User: The target is Leucine rich repeat variant, from Deltaproteobacteria bacterium.

Target sequence: MQSKDNDVPKNLFQQIRDMTVAQKIEFSRRAGKEARSILLRDPSKVVQMAVIQSPKITESEILMVARNRQVEDDVLRYIVSRRDWIKNYSIKVALVNNPKTPMAVALRLIPSLAPKDLSNLVRSKAVPRALAAAAERRLKEMRR

Starting nanobody, numbered sequentially along the chain: EVQLVESGGGLVQAGGSLRLSCVASGITIGIDTVAWYRQPPGNERDWVATIVYRVTAYADSVKGRFTVSRDNAKNTLYLQMNSLEPEDTATYYCWDLNNRIWGQGTLVTVSS

Structure prediction before any mutation:
Amino acid sequence: MQSKDNDVPKNLFQQIRDMTVAQKIEFSRRAGKEARSILLRDPSKVVQMAVIQSPKITESEILMVARNRQVEDDVLRYIVSRRDWIKNYSIKVALVNNPKTPMAVALRLIPSLAPKDLSNLVRSKAVPRALAAAAERRLKEMRR
Amino acid sequence: EVQLVESGGGLVQAGGSLRLSCVASGITIGIDTVAWYRQPPGNERDWVATIVYRVTAYADSVKGRFTVSRDNAKNTLYLQMNSLEPEDTATYYCWDLNNRIWGQGTLVTVSS
């Protein structure tokens, strides 16, 4: 049995792989959820950033990115810079628990966390000790 | 009203440098995806460089010679062009992805 690769329509992954950076950036604005997922894993940071700025991007996709330990730190910095995303409490919690989140960013989120989530940070082995210490200090302040 | 206005083009000798500006009004370009394109005489518009937030990317033909940057206080996008070659001769356009608008362009002519 023999397959004819040239006669088979390209799947979505192959179509995106064959795009230039400029084409991927333009496509990110009209891309569906599956295509955005592929583009978020693109090796180019500007492509990843263009996807996050897509008018079609959903809050659930931003939350997924905030939980993803493989994303570049500039993507996480961008999410924090957007008030419309950072107002979402679940996104805040995802960001502080993500080891890729820059320390300065994570520290700024500590004052807005509920005691349960601060307690989880204190016990966490996935976050830097400085962040866990800041969470513990905040918990002590709130109990006064 | 969203508007992009390019400036800084002109005639320059090969090996020279030039800095283009793109002033935005009606939008804040500090976090937007903004790009430079160029259209050589008789040819289609080619992508040159993109900046979004803090990250940049360049066409292979300009890497190491061109630098895109942004001044948020002036709401202005820049293109620093060094080691210019005659093949860089084109009308240069600023493009905002979110609003899908072009500026009117600024002509750069690089002579031998």
């Amino acid at each position: 049995m023999q397959s004819k690769d040239n006669d088979v329509p390209k799947n979505l992954f192959q179509q995106i792989r064959d795009m230039t950076v400029a084409q991927k950036i333009e496509f990110s604005r009209r891309a569906g959820k599956e295509a955005r997922s592929i583009l978020l894993r693109d090796p180019s940071k500007v492509v990843q950033m263009a996807v996050i700025q897509s008018p079609k991007i959903t809050e659930s996709e931003i939350l997924m990115v905030a939980r993803n330990r493989q994303v570049e730190d500039d993507v996480l910095r961008y999410i924090v810079s957007r008030r419309d995303w950072i107002k979402n409490y679940s996104i805040k919690v995802a960001l502080v628990n993500n080891p890729k989140t820059p320390m300065a960013v994570a520290l700024r989120l500590i004052p807005s966390l509920a005691p349960k989530d601060l307690s989880n940070l204190v016990r966490s082995k996935a976050v830097p000790r400085a962040l866990a210490a800041a969470a513990e200090r905040r918990l002590k302040e709130m109990r006064r | 009203e969203v508007q992009l206005v390019e400036s800084g083009g002109g005639l320059v000798q090969a090996g020279g440098s030039l800095r283009l500006s793109c002033v935005a009004s009606g939008i804040t370009i500090g976090i937007d995806t903004v790009a430079w394109y160029r259209q050589p005489p008789g040819n289609e518009r080619d992508w040159v460089a993109t900046i979004v937030y803090r990250v940049t990317a360049y066409a292979d033909s300009v890497k190491g010679r061109f630098t895109v940057s942004r001044d948020n206080a002036k709401n202005t996008l820049y293109l620093q062009m060094n080691s210019l070659e005659p093949e860089d001769t084109a009308t240069y356009y600023c493009w905002d992805l979110n609003n899908r608008i072009w500026g009117q362009g600024t002509l750069v002519t690089v002579s031998s």

Advisor: All structures and binding effects discussed here are computed, not measured.

User: Is the binder substitution Leu97→Val favourable or unfavourable for binding?

Advisor: Favourable in the prediction, so this variant becomes the parent sequence. In CDR3, Leu97 lies against target Glu26 and Arg29. Valine contacts Ile25 and Arg29 instead, keeping the backbone hydrogen bond to Arg29, while binder Asn98 gains a hydrogen bond to target Gln53. Nonpolar Ile25 may suit a hydrocarbon side chain better than charged Glu26 does.

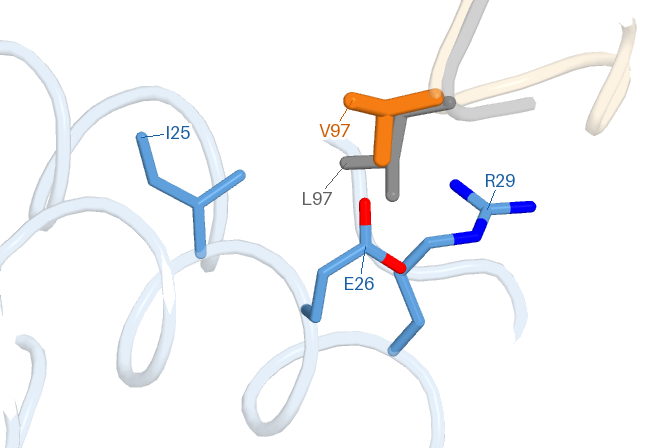
Leu97→Val, with the old side chain in gray, the new one in orange, and target Ile25, Glu26 and Arg29 in blue. Throughout, dashed lines are the polar contacts of just the one model drawn; the discussion ignores those that don't recur across predictions.

User: Can I order Thr50→Met/Tyr53→Asp/Asn98→Trp without worrying about losing binding?

Advisor: No, predicted binding drops sharply. In the parent sequence, Thr50 touches target Ile25, Tyr53 rests on Met49, Arg77 and Tyr78, and Asn98 hydrogen-bonds to Arg29 and Gln53. The variant cannot be placed reliably on the target, and this trial does not separate the three effects.

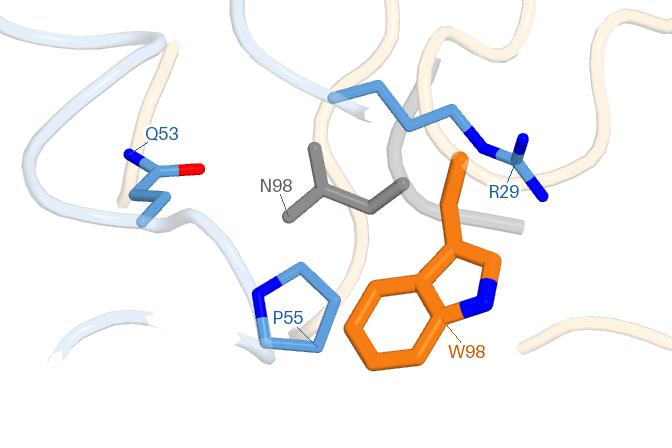
Asn98→Trp beside target Arg29, Gln53 and Pro55.

User: Does Tyr53→Met help or hurt?

Advisor: Neither, as modelled, so Tyr53 stays. Methionine covers the same target residues, Met49, Arg77 and Tyr78, suggesting that an aromatic ring is unnecessary. Binder Arg54 gains a salt bridge to target Asp74, while binder Val55 leaves Met49 and Asn98 loses its backbone bond to Arg29.

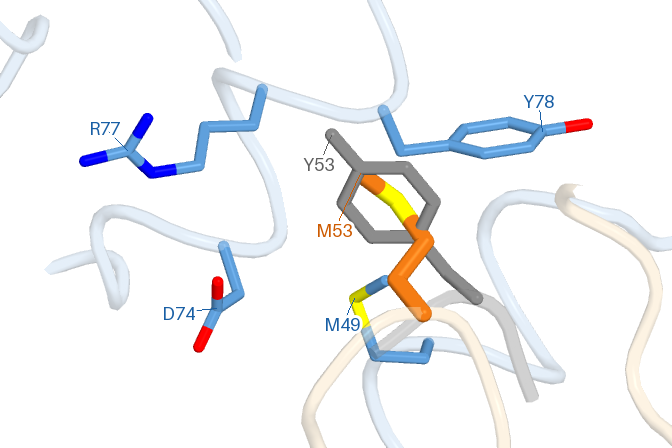
Tyr53→Met among target Met49, Asp74, Arg77 and Tyr78.

User: Is Tyr53→Arg/Thr56→Asn/Val97→Ala favourable or unfavourable?

Advisor: Strongly unfavourable by prediction, with no dependable bound structure. Binder Thr56 only grazes target Val46, but Tyr53 and Val97 both sit in the interface. Arginine could be repelled by target Arg77, and alanine could fall short of Ile25, though neither effect is isolated.

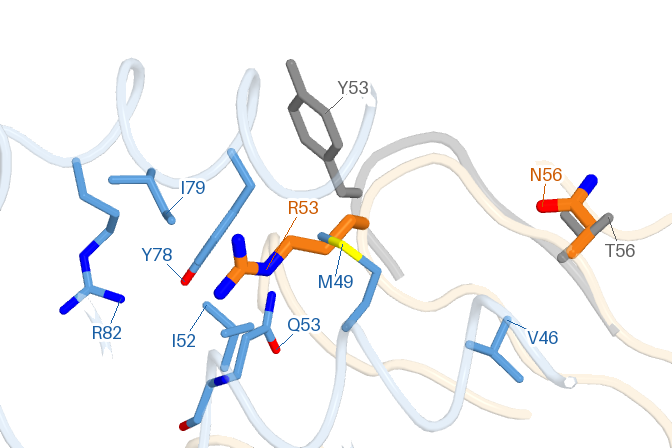
Tyr53→Arg/Thr56→Asn laid onto the earlier design's pose, near target Val46, Met49, Gln53 and Tyr78.

User: Can I order Thr50→Tyr and expect to keep binding?

Advisor: No, computed binding is much weaker. This CDR2 tyrosine keeps threonine's contact with target Ile25 and adds Ala22, and binder Arg54 pairs with Asp74. However, binder Trp47 loses target Val21, Val55 loses Met49, and Trp95 loses its hydrogen bond to Glu26. In this parent sequence, the larger ring may unsettle its surroundings.

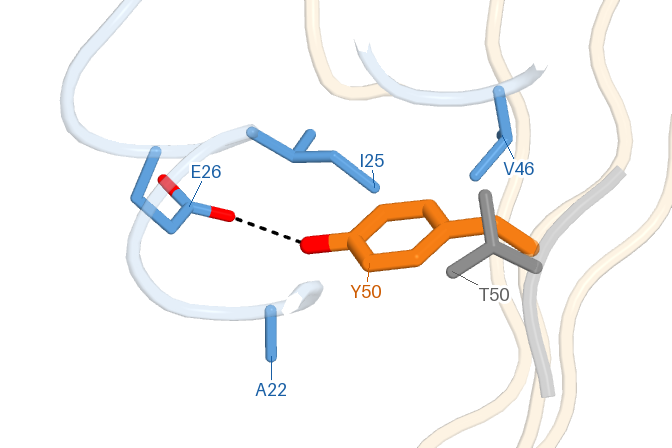
Thr50→Tyr with target Ala22, Ile25, Glu26 and Val46.

User: Does Arg54→Asp help or hurt?

Advisor: It is predicted to hurt badly. Binder Arg54 sits near another positive charge, target Arg77, so an acid might seem a better partner. Yet no convincing complex emerges, and that charge pairing does not explain the result.

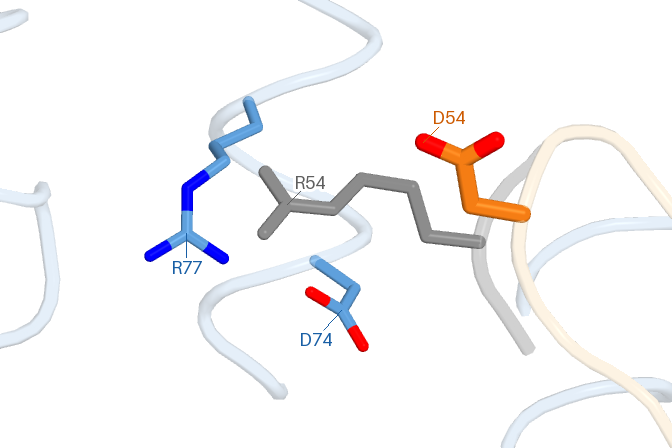
Arg54→Asp next to target Asp74 and Arg77.

User: Would Ile31→Val be favourable or unfavourable?

Advisor: Unfavourable, according to the prediction. This CDR1 residue keeps its backbone hydrogen bond to target Gln53 but no longer reaches Tyr78. Binder Tyr53 also loses target Arg77, and Asn98 loses its bond to Gln53. New contacts elsewhere with target Val46 and Glu26 apparently do not compensate.

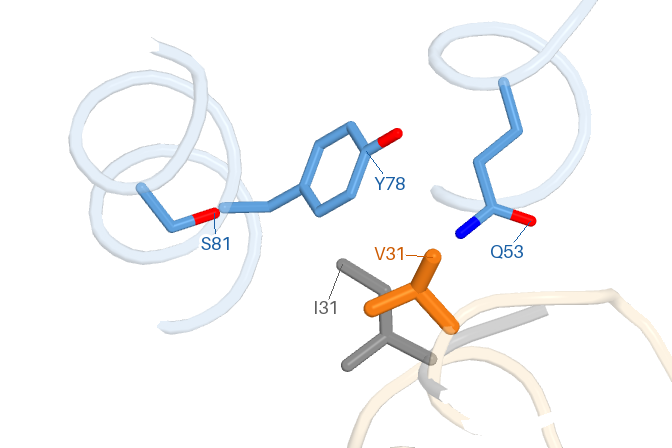
Ile31→Val near target Gln53, Tyr78 and Ser81.

User: Can I safely order Thr50→Met alone?

Advisor: No, binding is expected to fall steeply. Threonine sits against target Ile25, whereas the methionine variant has no trustworthy placement, perhaps because the longer chain fits poorly here. This substitution could by itself account for the loss in the earlier triple that contains it.

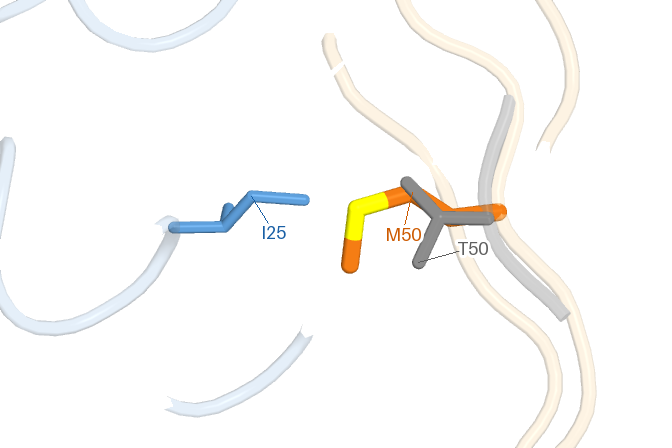
Thr50→Met beside target Ile25.

User: Does Arg54→Leu help or hurt?

Advisor: It hurts greatly in the prediction, leaving the bound arrangement uncertain. Neither an acid nor a hydrophobic residue replaces this arginine, despite its closeness to target Arg77. It may be valuable for reaching target Asp74, as it does in some other variants.

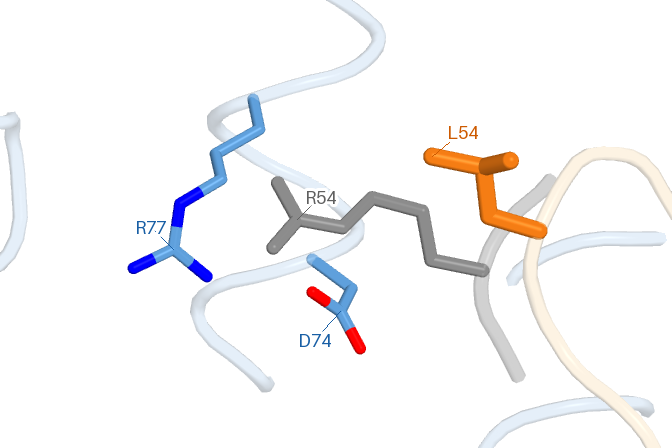
Arg54→Leu with target Asp74 and Arg77.

User: Is Thr33→Ile favourable or unfavourable?

Advisor: Favourable, as computed, and Ile33 joins Val97 in the parent sequence. In CDR1, threonine hydrogen-bonds to target Gln53, while isoleucine nestles against Ile25, Arg29 and Ala50. Binder Ile31 loses its contacts with Gln53 and Tyr78, and Val97 loses its backbone bond to Arg29 but now touches Glu26. Burying nonpolar surface plausibly outweighs the lost hydrogen bonds.

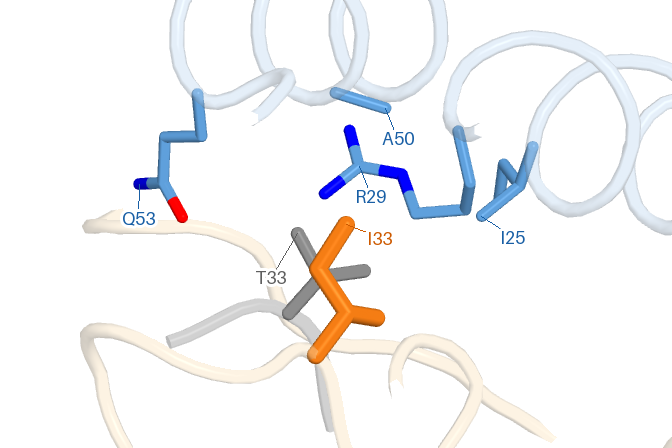
Thr33→Ile among target Ile25, Arg29, Ala50 and Gln53.

User: Can I order Asp32→Asn/Thr50→Tyr/Tyr53→Met without risking binding?

Advisor: Yes, binding is predicted to improve, and all three enter the parent sequence. Asn32 brushes target Gln53, where aspartate has no lasting contact. Tyr50 extends threonine's contact with target Ile25 to Ala22 and Val46, and Met53 keeps Met49, Arg77 and Tyr78. Binder Ile31 regains Gln53 and Tyr78, while Ile33 trades Ile25 and Arg29 for Gln53.

No single substitution can take the credit. Since Tyr50 alone is strongly disfavoured in the earlier parent sequence, its fit seems to depend on Ile33, the accompanying substitutions, or both.

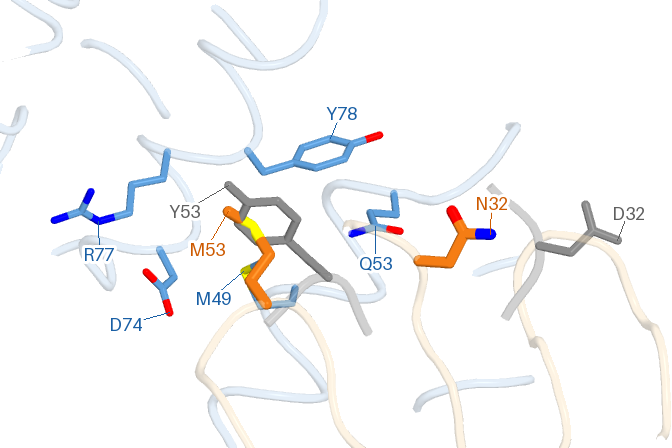
Tyr53→Met/Asp32→Asn with target Met49, Gln53, Asp74, Arg77 and Tyr78.

User: Does Val52→Gln/Thr56→Trp/Arg100→Glu help or hurt?

Advisor: It hurts modelled binding severely, and no reliable complex results. Glutamine puts a polar group where Val52 meets target Val46 and Met49. Tryptophan adds bulk where Thr56 skims Val46. Glutamate removes Arg100's like-charge pairing with target Arg29, but cannot make its salt bridge to Glu26. Any of the three could be responsible.

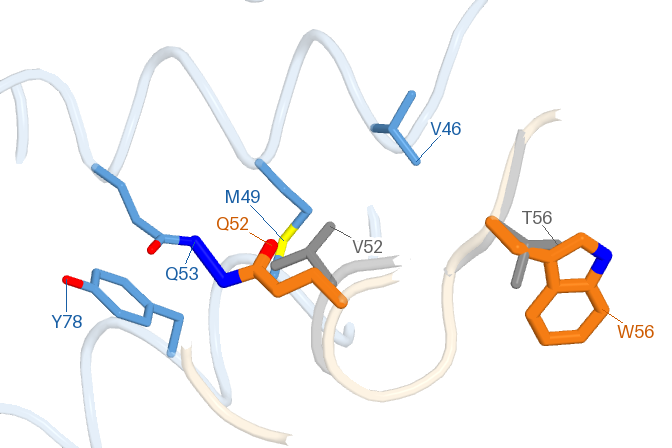
Val52→Gln/Thr56→Trp near target Val46, Met49, Gln53 and Tyr78.

User: Is Ile31→Ala favourable or unfavourable?

Advisor: Neither; it looks neutral in the prediction, and Ile31 stays. Alanine preserves both the backbone bond to target Gln53 and the contact with Tyr78, though binder Arg54 slips off Asp74. Valine loses Tyr78 in the earlier parent sequence, so context may matter more here than side-chain length.

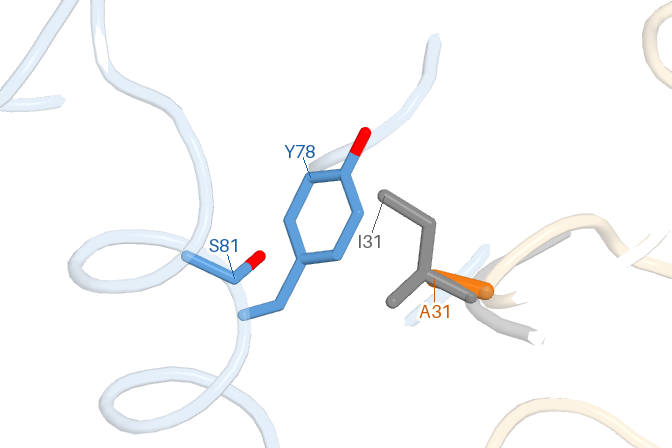
Ile31→Ala beside target Tyr78 and Ser81.

User: Can I order Ile33→Asp/Tyr50→Thr/Val52→Leu without losing binding?

Advisor: No, a large loss is predicted, with no clear way to dock. The parent residues together cover target Ala22, Ile25, Val46, Met49, Ala50 and Gln53. Adding a charge, removing a ring and enlarging a valine could each disturb packing on this mostly nonpolar surface, but the trial cannot distinguish them.

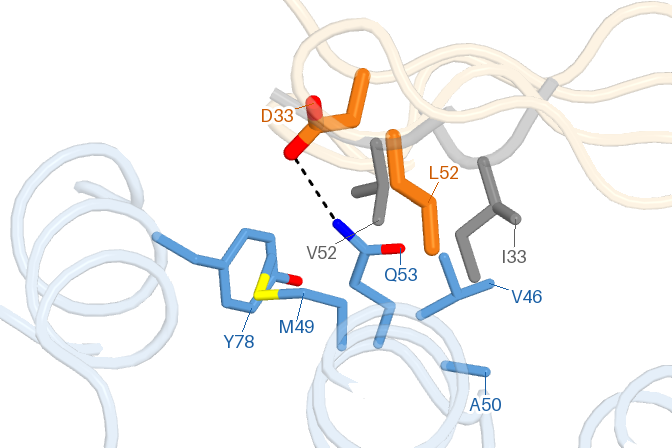
Val52→Leu/Ile33→Asp with target Val46, Met49, Ala50, Gln53 and Tyr78.

User: Does Ile33→Ser help or hurt?

Advisor: It is expected to hurt a great deal. Isoleucine's packing against target Ala50 and Gln53 gives way to a backbone hydrogen bond to Gln53. Binder Tyr50 loses Val46 and Arg54 loses Asp74, although Val97 recovers Arg29. Like the threonine comparison, this suggests that a larger nonpolar side chain suits this position better than a small polar one.

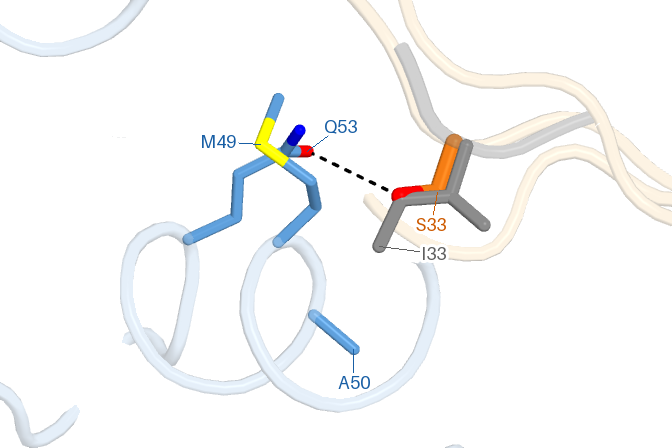
Ile33→Ser near target Met49, Ala50 and Gln53.

User: Would Ile31→Asn be favourable or unfavourable?

Advisor: Neither; computed binding is about the same, so the parent sequence stands. Asparagine retains the backbone bond to target Gln53 and the contact with Tyr78, and adds a hydrogen bond to Ser81. That bond may merely replace one made with water.

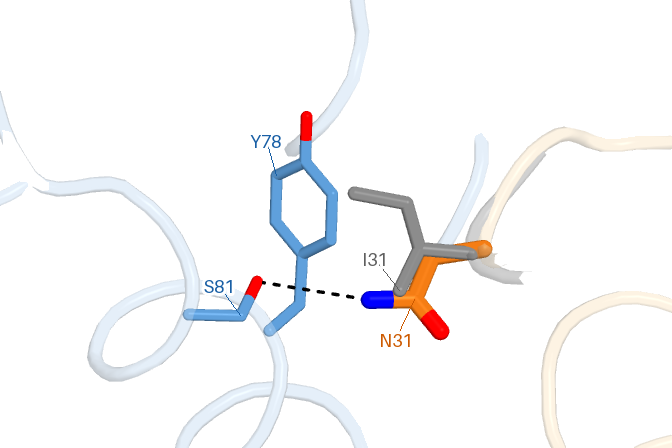
Ile31→Asn next to target Tyr78 and Ser81.

User: Which design is best overall?

Advisor: The one carrying Asp32→Asn/Thr33→Ile/Thr50→Tyr/Tyr53→Met/Leu97→Val. Its predicted binding is far better than the starting design's, and its interface is modelled with confidence.

Final sequence: EVQLVESGGGLVQAGGSLRLSCVASGITIGINIVAWYRQPPGNERDWVAYIVMRVTAYADSVKGRFTVSRDNAKNTLYLQMNSLEPEDTATYYCWDVNNRIWGQGTLVTVSS

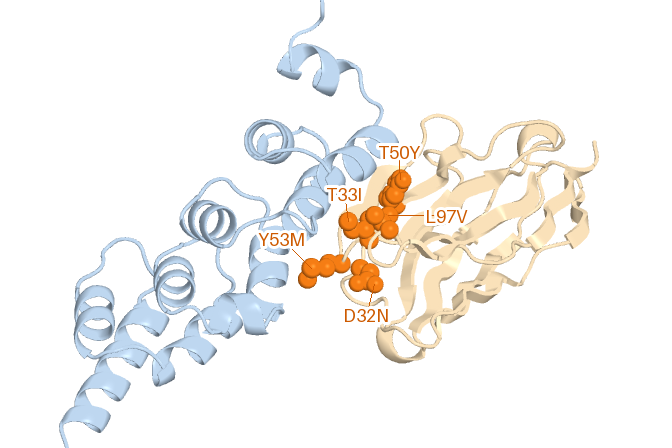
The whole final complex, with the target in pale blue, the binder in pale orange, and side chains that differ from the start as orange spheres.

User: What does this target want from a binder?

Advisor: The predictions favour nonpolar coverage of its helices. Binder Ile33 against target Ala50 and Gln53, and Val97 against Ile25, each have support from a single substitution. Binder Trp47 covers target Val21 and Ala22, Tyr50 spans Ala22, Ile25 and Val46, and Val52, Val55 and Ala57 gather around Val46. Binder position 53 accepts methionine or tyrosine against target Met49, Arg77 and Tyr78.

Among the polar contacts, binder Asn98 and the backbone at position 31 hydrogen-bond to target Gln53, and the final design tolerates alanine or asparagine at 31. Binder Arg100 forms a salt bridge with target Glu26, though neither it nor Asn98 is tested alone.

The predictions also favour keeping Arg54 beside target Asp74 and Arg77, and avoiding small polar residues at binder position 33. Bulk at position 50 calls for care: methionine and tyrosine each fare poorly alone, and tyrosine is accommodated only in the background carrying Asn32, Ile33 and Met53.